# Reading the interface between a minibinder and an Rrf2 regulator

The starting design is a 66-residue minibinder whose three helices rest against a largely basic patch of helix and loop on its target, a bacterial transcriptional regulator of the Rrf2 family. Every structure and binding outcome here comes from prediction, and nothing has been measured.

Target sequence: MDTKFSSAIHTLILISEAEVPMSSEQIAGSVGTNASYIRKLTTRLSKAEIIEGRRGVSGFTLKKKPSEITLLDIYKAVMEVNEIHIFDIHQNSNDMCVVGQNIKPVLSGMFKEMEEQVEMQLKAMTLENCMDIMKNNIKPGKNRRK

Starting binder sequence: HRRRRTRREIKEFADFVEEVVDEVERRGPPNADEIADLLYDIYWAFANNDDEDLEALERRLARLLA

Structure prediction before any mutation:
């Protein structure tokens, strides 16, 4: 499973919550990766019109409110896909066998239905939802010292 | 000299820059990180219609690759 999606969400939360714009180097430090990897992610997010930024002036800003950025938008942007694709189907089935003749349409239909359900869930979840969950986990007065 | 870029032009240039960065990283020259950083700076200058910065960055890239 690729980590571009999770790293992109981490990056966008940092961008959204930053009081002072963060550089790619600062974002990379928090994510635990190198700056070049973050620059790839932010370029893809810029291409998808999720963020904007400029060279020489540190930092990025969101082009939309966190409530308007779905997890599906983020996934498509950084994975560079138009559709969710999770399962591949083997291509060299024996067409002299009844099972081999029929397996591809059976699996194709089943896999597409599952992928559509994942797409629906990603579309229903937003960057704001992620940020709200994080805020609830960090709440002041919660005794982490225990 | 260049007119304002369309969204399509910016998206196509982003694809081109990433392809070149991927190739630079695959070949692994000693200065790969410097080349990649410059290529991403070029993307942002292009996307922001900052033609003077873009021209300067392109000259730096040409010198670095010489």
């Amino acid at each position: 499973m690729d980590t571009k999606f999770s790293s992109a969400i981490h990056t966008l939360i940092l961008i959204s919550e930053a009081e002072v714009p963060m550089s790619s180097e600062q974002i990379a430090g928090s994510v635990g990766t190198n700056a070049s990897y973050i620059r790839k992610l932010t370029t893809r997010l810029s291409k998808a019109e999720i963020i904007e930024g400029r060279r020489g002036v540190s930092g990025f800003t969101l082009k939309k409110k966190p409530s308007e950025i779905t997890l599906l938008d983020i996934y498509k942007a950084v994975m560079e896909v138009n559709e969710i694709h999770i399962f591949d189907i083997h291509q060299n089935s024996n067409d002299m066998c009844v099972v081999g003749q029929n397996i591809k349409p059976v699996l194709s239909g089943m896999f597409k239905e599952m992928e559509e359900q994942v797409e629906m869930q990603l579309k229903a979840m937003t960057l704001e939802n992620c940020m709200d969950i994080m805020k609830n986990n960090i709440k002041p007065g919660k005794n982490r010292r225990k | 000299h260049r007119r304002r870029r369309t969204r399509r032009e910016i998206k196509e240039f982003a694809d081109f820059v990433e392809e070149v960065v991927d190739e630079v990283e695959r070949r692994g020259p000693p200065n790969a990180d410097e080349i990649a950083d410059l290529l991403y700076d070029i993307y942002w200058a292009f996307a922001n219609n900052d033609d003077e910065d873009l021209e300067a960055l392109e000259r730096r890239l040409a010198r670095l690759l010489a």

Binder helix 1 supplies a row of salt bridges: R7 to target E49, D15 to target K47, E18 to target R44 and D22 to target K40. Helix 2 lays the aromatic rings of Y40, Y43 and W44 on the target, while its D37 and D41 pair with target R39. Helix 3 meets target R55.

## Helix 1 and the middle of helix 2

What does D15->E/E25->K do? Binder D15 forms a salt bridge with target K47 near the acidic target E80, and binder E25 hydrogen-bonds to target S36.

Prediction: The candidate is far inferior to the starting design by the score, and it cannot be placed reliably on the target. A lysine facing this basic patch may be repelled, but the pair alone cannot show which change matters.

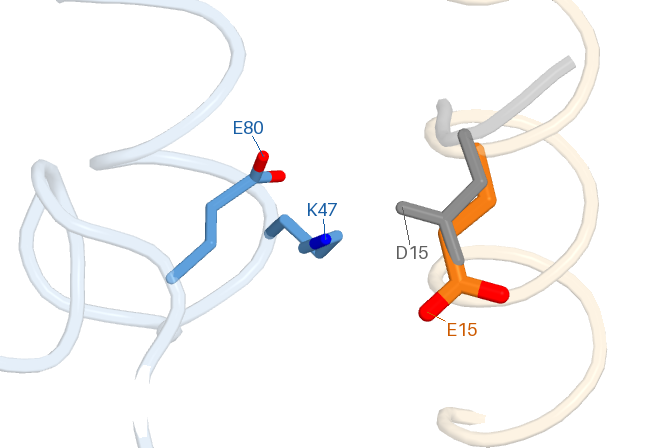
D15->E beside target K47 and E80, with the old side chain gray, the new one orange and target residues blue. In every panel, a dashed line is a polar contact in that particular model; some don't hold up in repeat predictions, and the text doesn't count them.

How does Y40->K fare? The binder's tyrosine lies against target R39, K40 and T43.

Prediction: Binding is predicted to be much worse, and no dependable pose emerges. The likely trouble is that a broad ring gives way to a positive charge between two positive target side chains.

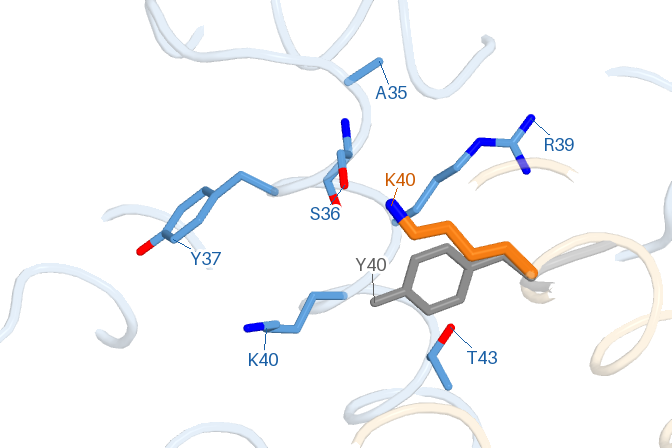
Y40->K laid onto the earlier design's pose, near target R39, K40 and T43.

What about the opposite charge, Y40->E? It replaces the same binder ring on target R39, K40 and T43.

Prediction: This too is predicted to bind far worse, with its placement uncertain. Since neither charge substitutes for tyrosine, the site probably depends on a flat surface against the long carbon stems of arginine and lysine.

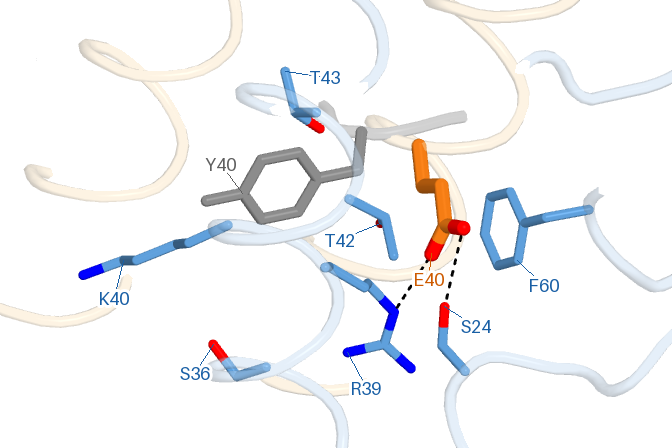
Y40->E among target residues including S36, R39, K40 and T43.

What follows from R7->Q/K11->E/A14->R? Binder R7 forms a salt bridge with target E49, while binder K11 and A14 rest against target K47.

Prediction: By the score, the candidate is far inferior, and it finds no convincing position. Binder R14 might crowd and repel target K47, though the three changes are not separated.

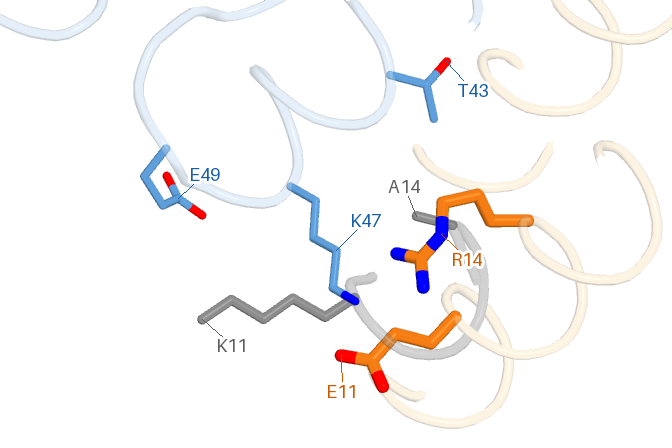
A14->R and K11->E with target T43, K47 and E49.

## Around target K47 and T43

Does K11->Y make a difference? In the starting design, still the best design so far, this lysine leans on target K47.

Prediction: The candidate is predicted to bind worse. The tyrosine touches target K47 just as the lysine does, so the contacts leave the decline unexplained.

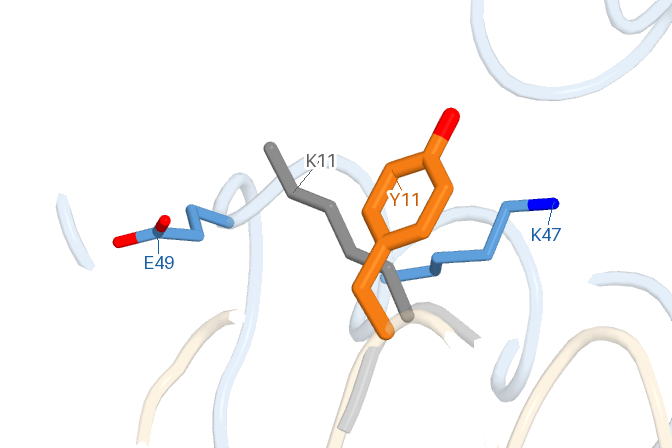
K11->Y next to target K47 and E49.

What does D15->E do on its own? It adds a carbon to the binder acid that pairs with target K47.

Prediction: It is inferior by the score. Binder E15 only grazes target K47, which now pairs with binder E18, and target K40 switches its salt bridge from binder D22 to E25. Aspartate's shorter reach seems to fit better. The drop is smaller than with D15->E/E25->K, suggesting that the lysine adds its own cost there.

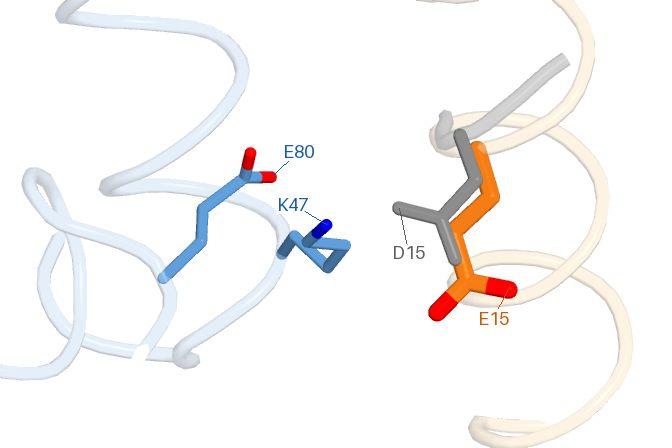
D15->E with target K47 and E80.

Where does Y43->R/L57->E lead? Binder Y43 covers target T43 and S46 and hydrogen-bonds to the serine, while binder L57 touches target R55.

Prediction: Far worse binding is predicted, without a trustworthy pose. Both changes trade a packing side chain for a charged one, and either could be responsible.

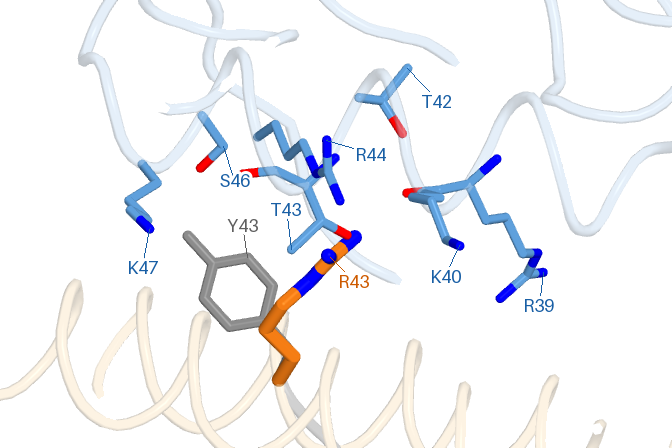
Y43->R laid onto the earlier design's pose, near target T43, S46 and K47.

What happens with three new rings, A14->Y/E18->Y/E25->F? Binder A14 touches target K47, binder E18 lies on target K40 and pairs with target R44, and binder E25 hydrogen-bonds to target S36.

Prediction: The candidate is predicted to bind much worse, and how it would sit is unclear. Added bulk and the removal of two acids from a basic interface are both plausible causes.

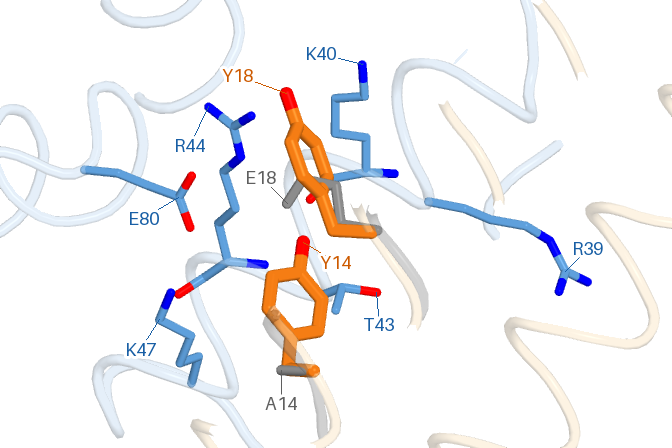
E18->Y and A14->Y laid onto the earlier design's pose, near target K40, R44 and K47.

## The aromatic face and the surrounding acids

How does Y40->F compare? It removes only the hydroxyl from the binder ring lying on target R39, K40 and T43.

Prediction: This candidate is predicted to bind better and becomes the best design so far. Binder F40 stays on target R39 and K40 but leaves target T43. Target K40 also gains a salt bridge with binder E25 and loses its packing against binder E18. The ring, more than its hydroxyl, appears to be what this site needs.

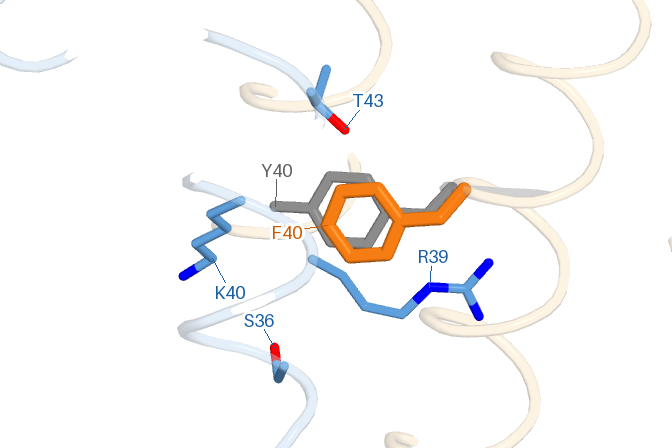
Y40->F with target S36, R39, K40 and T43.

With binder F40 carried forward, what does D50->M do? This aspartate sits in a binder loop and has no lasting contact with the target.

Prediction: The result is far inferior by the score. Methionine makes no lasting contact either, and binder N48 gains packing against target G53, neither of which explains the fall. Losing a negative charge near target R54 and R55 is one possibility.

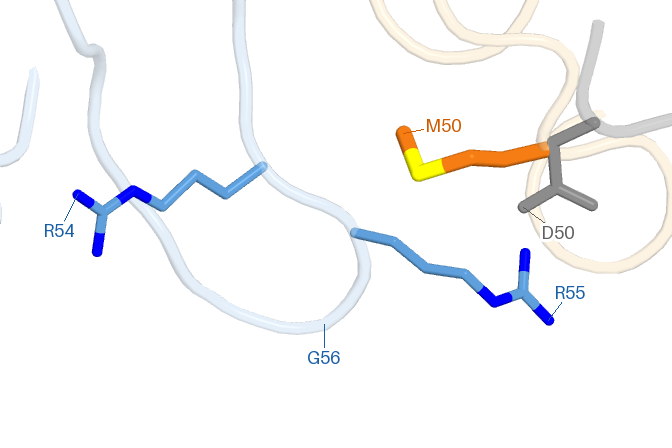
D50->M near target R54, R55 and G56.

And D15->A? This removes the binder carboxylate that pairs with target K47 but also lies close to the like charge of target E80.

Prediction: Binding is predicted to be far worse. Alanine hardly reaches target K47, so the salt bridge seems to outweigh any repulsion from target E80. Taken with the glutamate result, this suggests that both charge and length matter here.

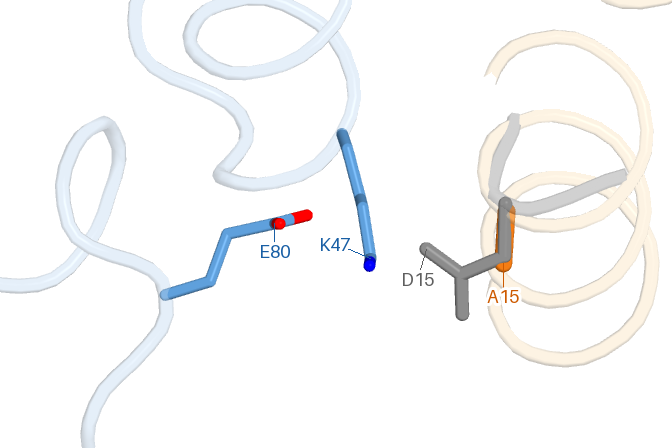
D15->A beside target K47 and E80.

What comes of K11->E/W44->M? Binder K11 touches target K47, and binder W44 spreads across target T42, S46, I51, E52, G53 and F60.

Prediction: By the score, this pair is far inferior. Binder E11 still touches target K47, but binder M44 misses target I51 and E52. Binder D22 and E25 also lose their salt bridges to target K40, and the hydrogen bond to target S36 goes. Methionine probably cannot cover what the wide indole ring does, although the charge reversal may contribute.

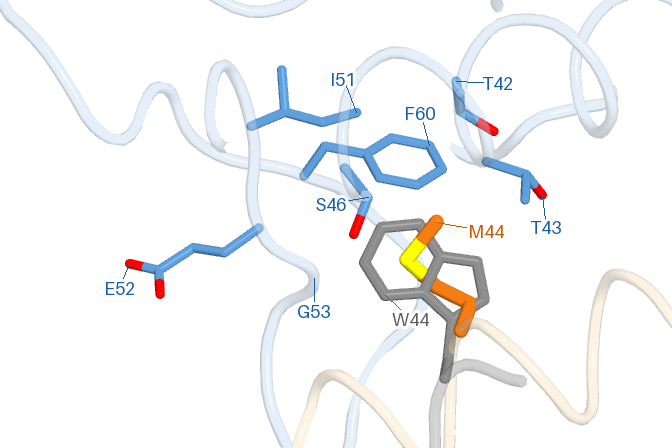
W44->M against target T42, S46, I51, E52, G53 and F60.

How does R7->M/K11->S/F40->L turn out? Binder R7 pairs with target E49, binder K11 meets target K47, and binder F40 rests on target R39 and K40.

Prediction: It is predicted to bind much worse, with no reliable placement. Leucine may be a poor stand-in for a flat ring, but the two helix 1 changes cloud that reading.

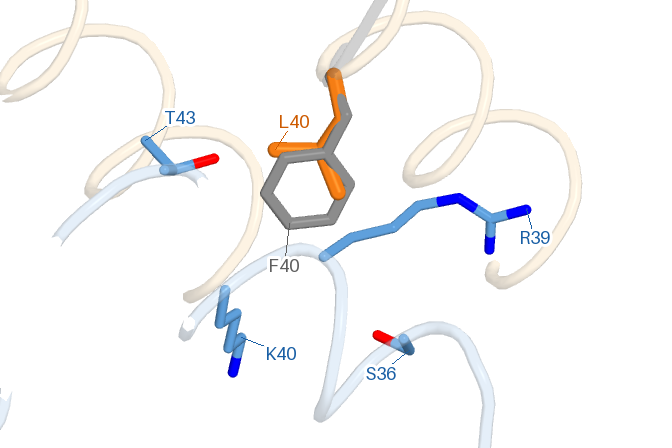
F40->L with target S36, R39, K40 and T43.

What if three binder acids turn neutral, in D37->N/D41->L/D50->N? Binder D37 and D41 both form salt bridges with target R39, while binder D50 has no regular partner.

Prediction: The candidate is far inferior by the score. Binder N37 touches and hydrogen-bonds to target R39, but binder L41 and N50 make no persistent contact. Losing both salt bridges is a likely cost, though position 50 is also sensitive on its own.

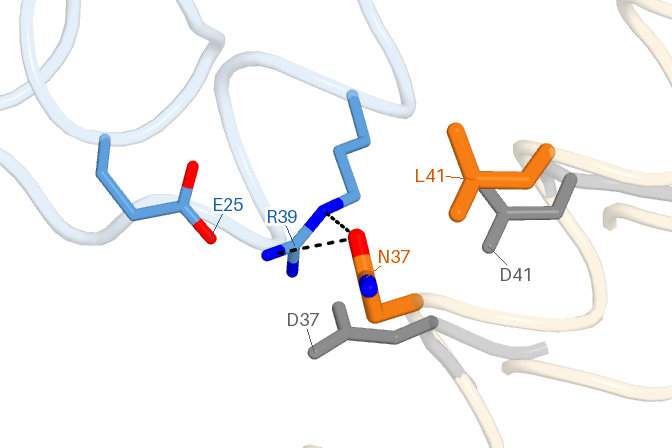
D37->N and D41->L with target E25 and R39.

What is the effect of D22->K/F40->D? Binder D22 pairs with target K40, and the binder's phenylalanine lies against that lysine and target R39.

Prediction: Much worse binding is expected, and the pose is unresolved. The new lysine may repel target K40, and replacing the ring with an acid echoes Y40->E. Their shares of the loss are unknown.

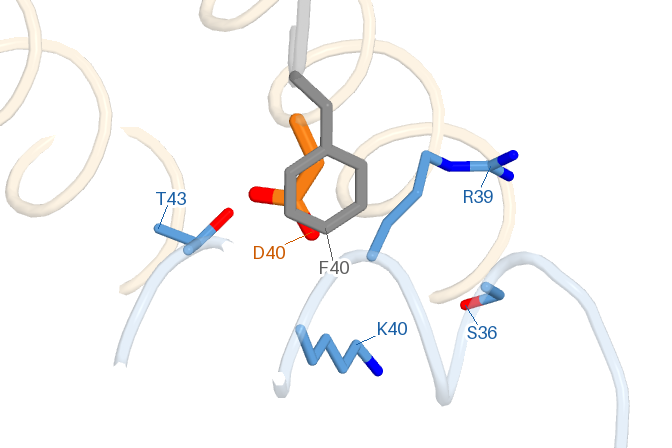
F40->D near target S36, R39, K40 and T43.

## Helix 1 and the neighbouring helices

What does R7->Q/A14->G/F40->Y bring? Binder R7 pairs with target E49, binder A14 touches target K47, and binder F40, on target R39 and K40, returns to tyrosine.

Prediction: The candidate is superior by the score, and all three changes pass into the best design so far. Binder Q7 stays against target E49 and hydrogen-bonds to target K63 and the backbone of target S46. Binder Y40 regains target T43, and binder G14 scarcely meets target K47.

Nearby, binder E18 gains contact with target T43 and a salt bridge to target K47, and binder D37 settles against target R39. Binder K11 lets go of target K47, and binder E25 of target S36 and K40. Glutamine's hydrogen bonds and the room left by glycine may allow a better fit, but no single change can take the credit.

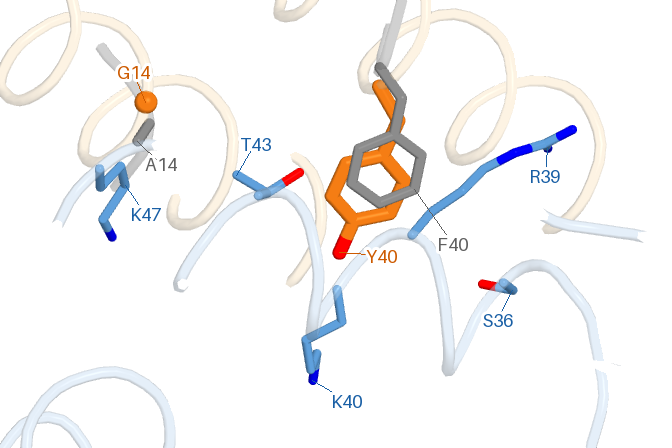
F40->Y and A14->G with target R39, K40, T43 and K47.

How does the design respond to E18->V/D37->H? Binder E18 now touches target T43 and bridges target R44 and K47, while binder D37 pairs with target R39.

Prediction: It is predicted to bind far worse and has no well-defined position on the target. Stripping salt bridges from two helices at once is the probable reason.

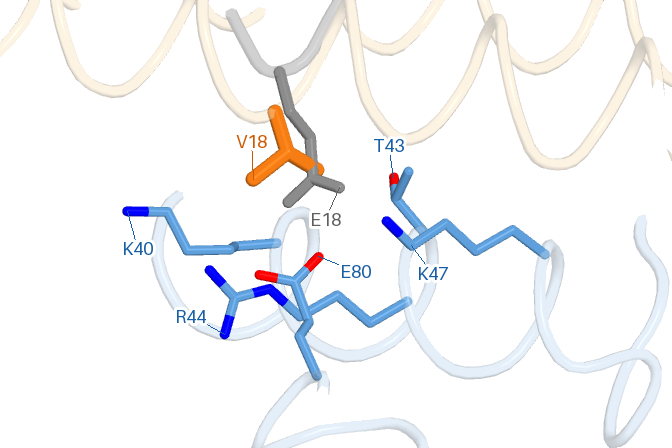
E18->V among target K40, T43, R44, K47 and E80.

What about V20->L/D53->L? In the best design so far, neither binder V20 in helix 1 nor binder D53 in helix 3 keeps up a contact with the target.

Prediction: Binding is predicted to be better, and both changes are kept. Neither leucine engages the target consistently, and binder D37 loses its packing on target R39 while retaining the salt bridge. The contacts do not account for the gain. Leucine favors helices, so the changes might steady the binder's own fold.

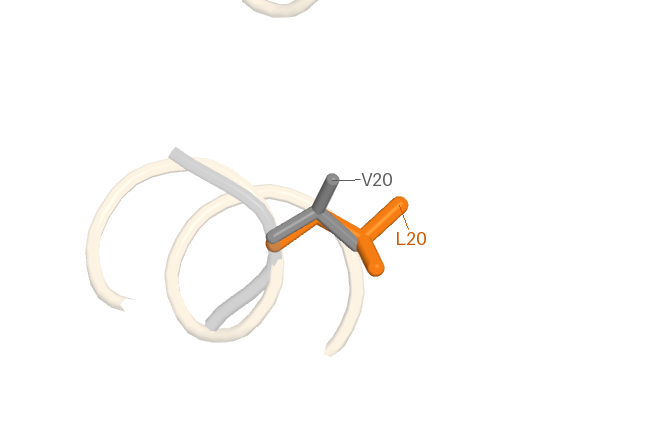
V20->L, with no target residue close enough to be drawn.

## The whole interface

The overall best design is this last candidate, which carries R7->Q/A14->G/V20->L/D53->L relative to the start. It is predicted to bind far better than the starting design, and its interface is modelled with confidence.

Final binder sequence: HRRRRTQREIKEFGDFVEELVDEVERRGPPNADEIADLLYDIYWAFANNDDELLEALERRLARLLA

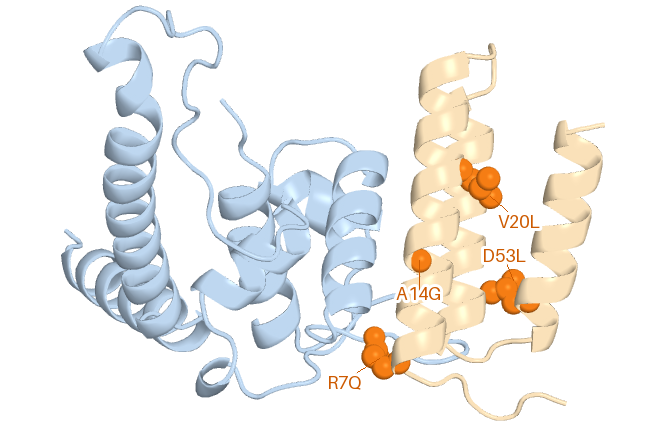
The final complex, with the target pale blue, the binder pale orange and side chains that differ from the start shown as orange spheres.

## What this target wants from a binder

The predictions favor an aromatic face on binder helix 2. Position 40 needs a ring against target R39 and K40. Phenylalanine is superior by the score in the direct comparison, while tyrosine serves in the final design. Binder Y43 lies on target T43, S46 and K47, and binder W44 reaches from target T42 and S46 to the loop around target G53. The case for keeping those two rests on their contacts and on paired changes.

Around the rings, the predictions favor acids: binder D15, specifically aspartate, for target K47, binder E18 for target R44 and K47, and binder D37 for target R39. Binder D50 is also worth keeping, and in the final model it joins binder E52 in pairing with target R55. Glutamine at binder position 7 with glycine at 14, and leucines at 20 and 53, are favored as parts of combinations.

The changes to avoid, by these predictions, are a charge at binder position 40 and the loss of the acids at 15 or 50. Combinations that add bulk at position 14, or that neutralize or reverse other acids facing this basic surface, are also predicted to bind far worse.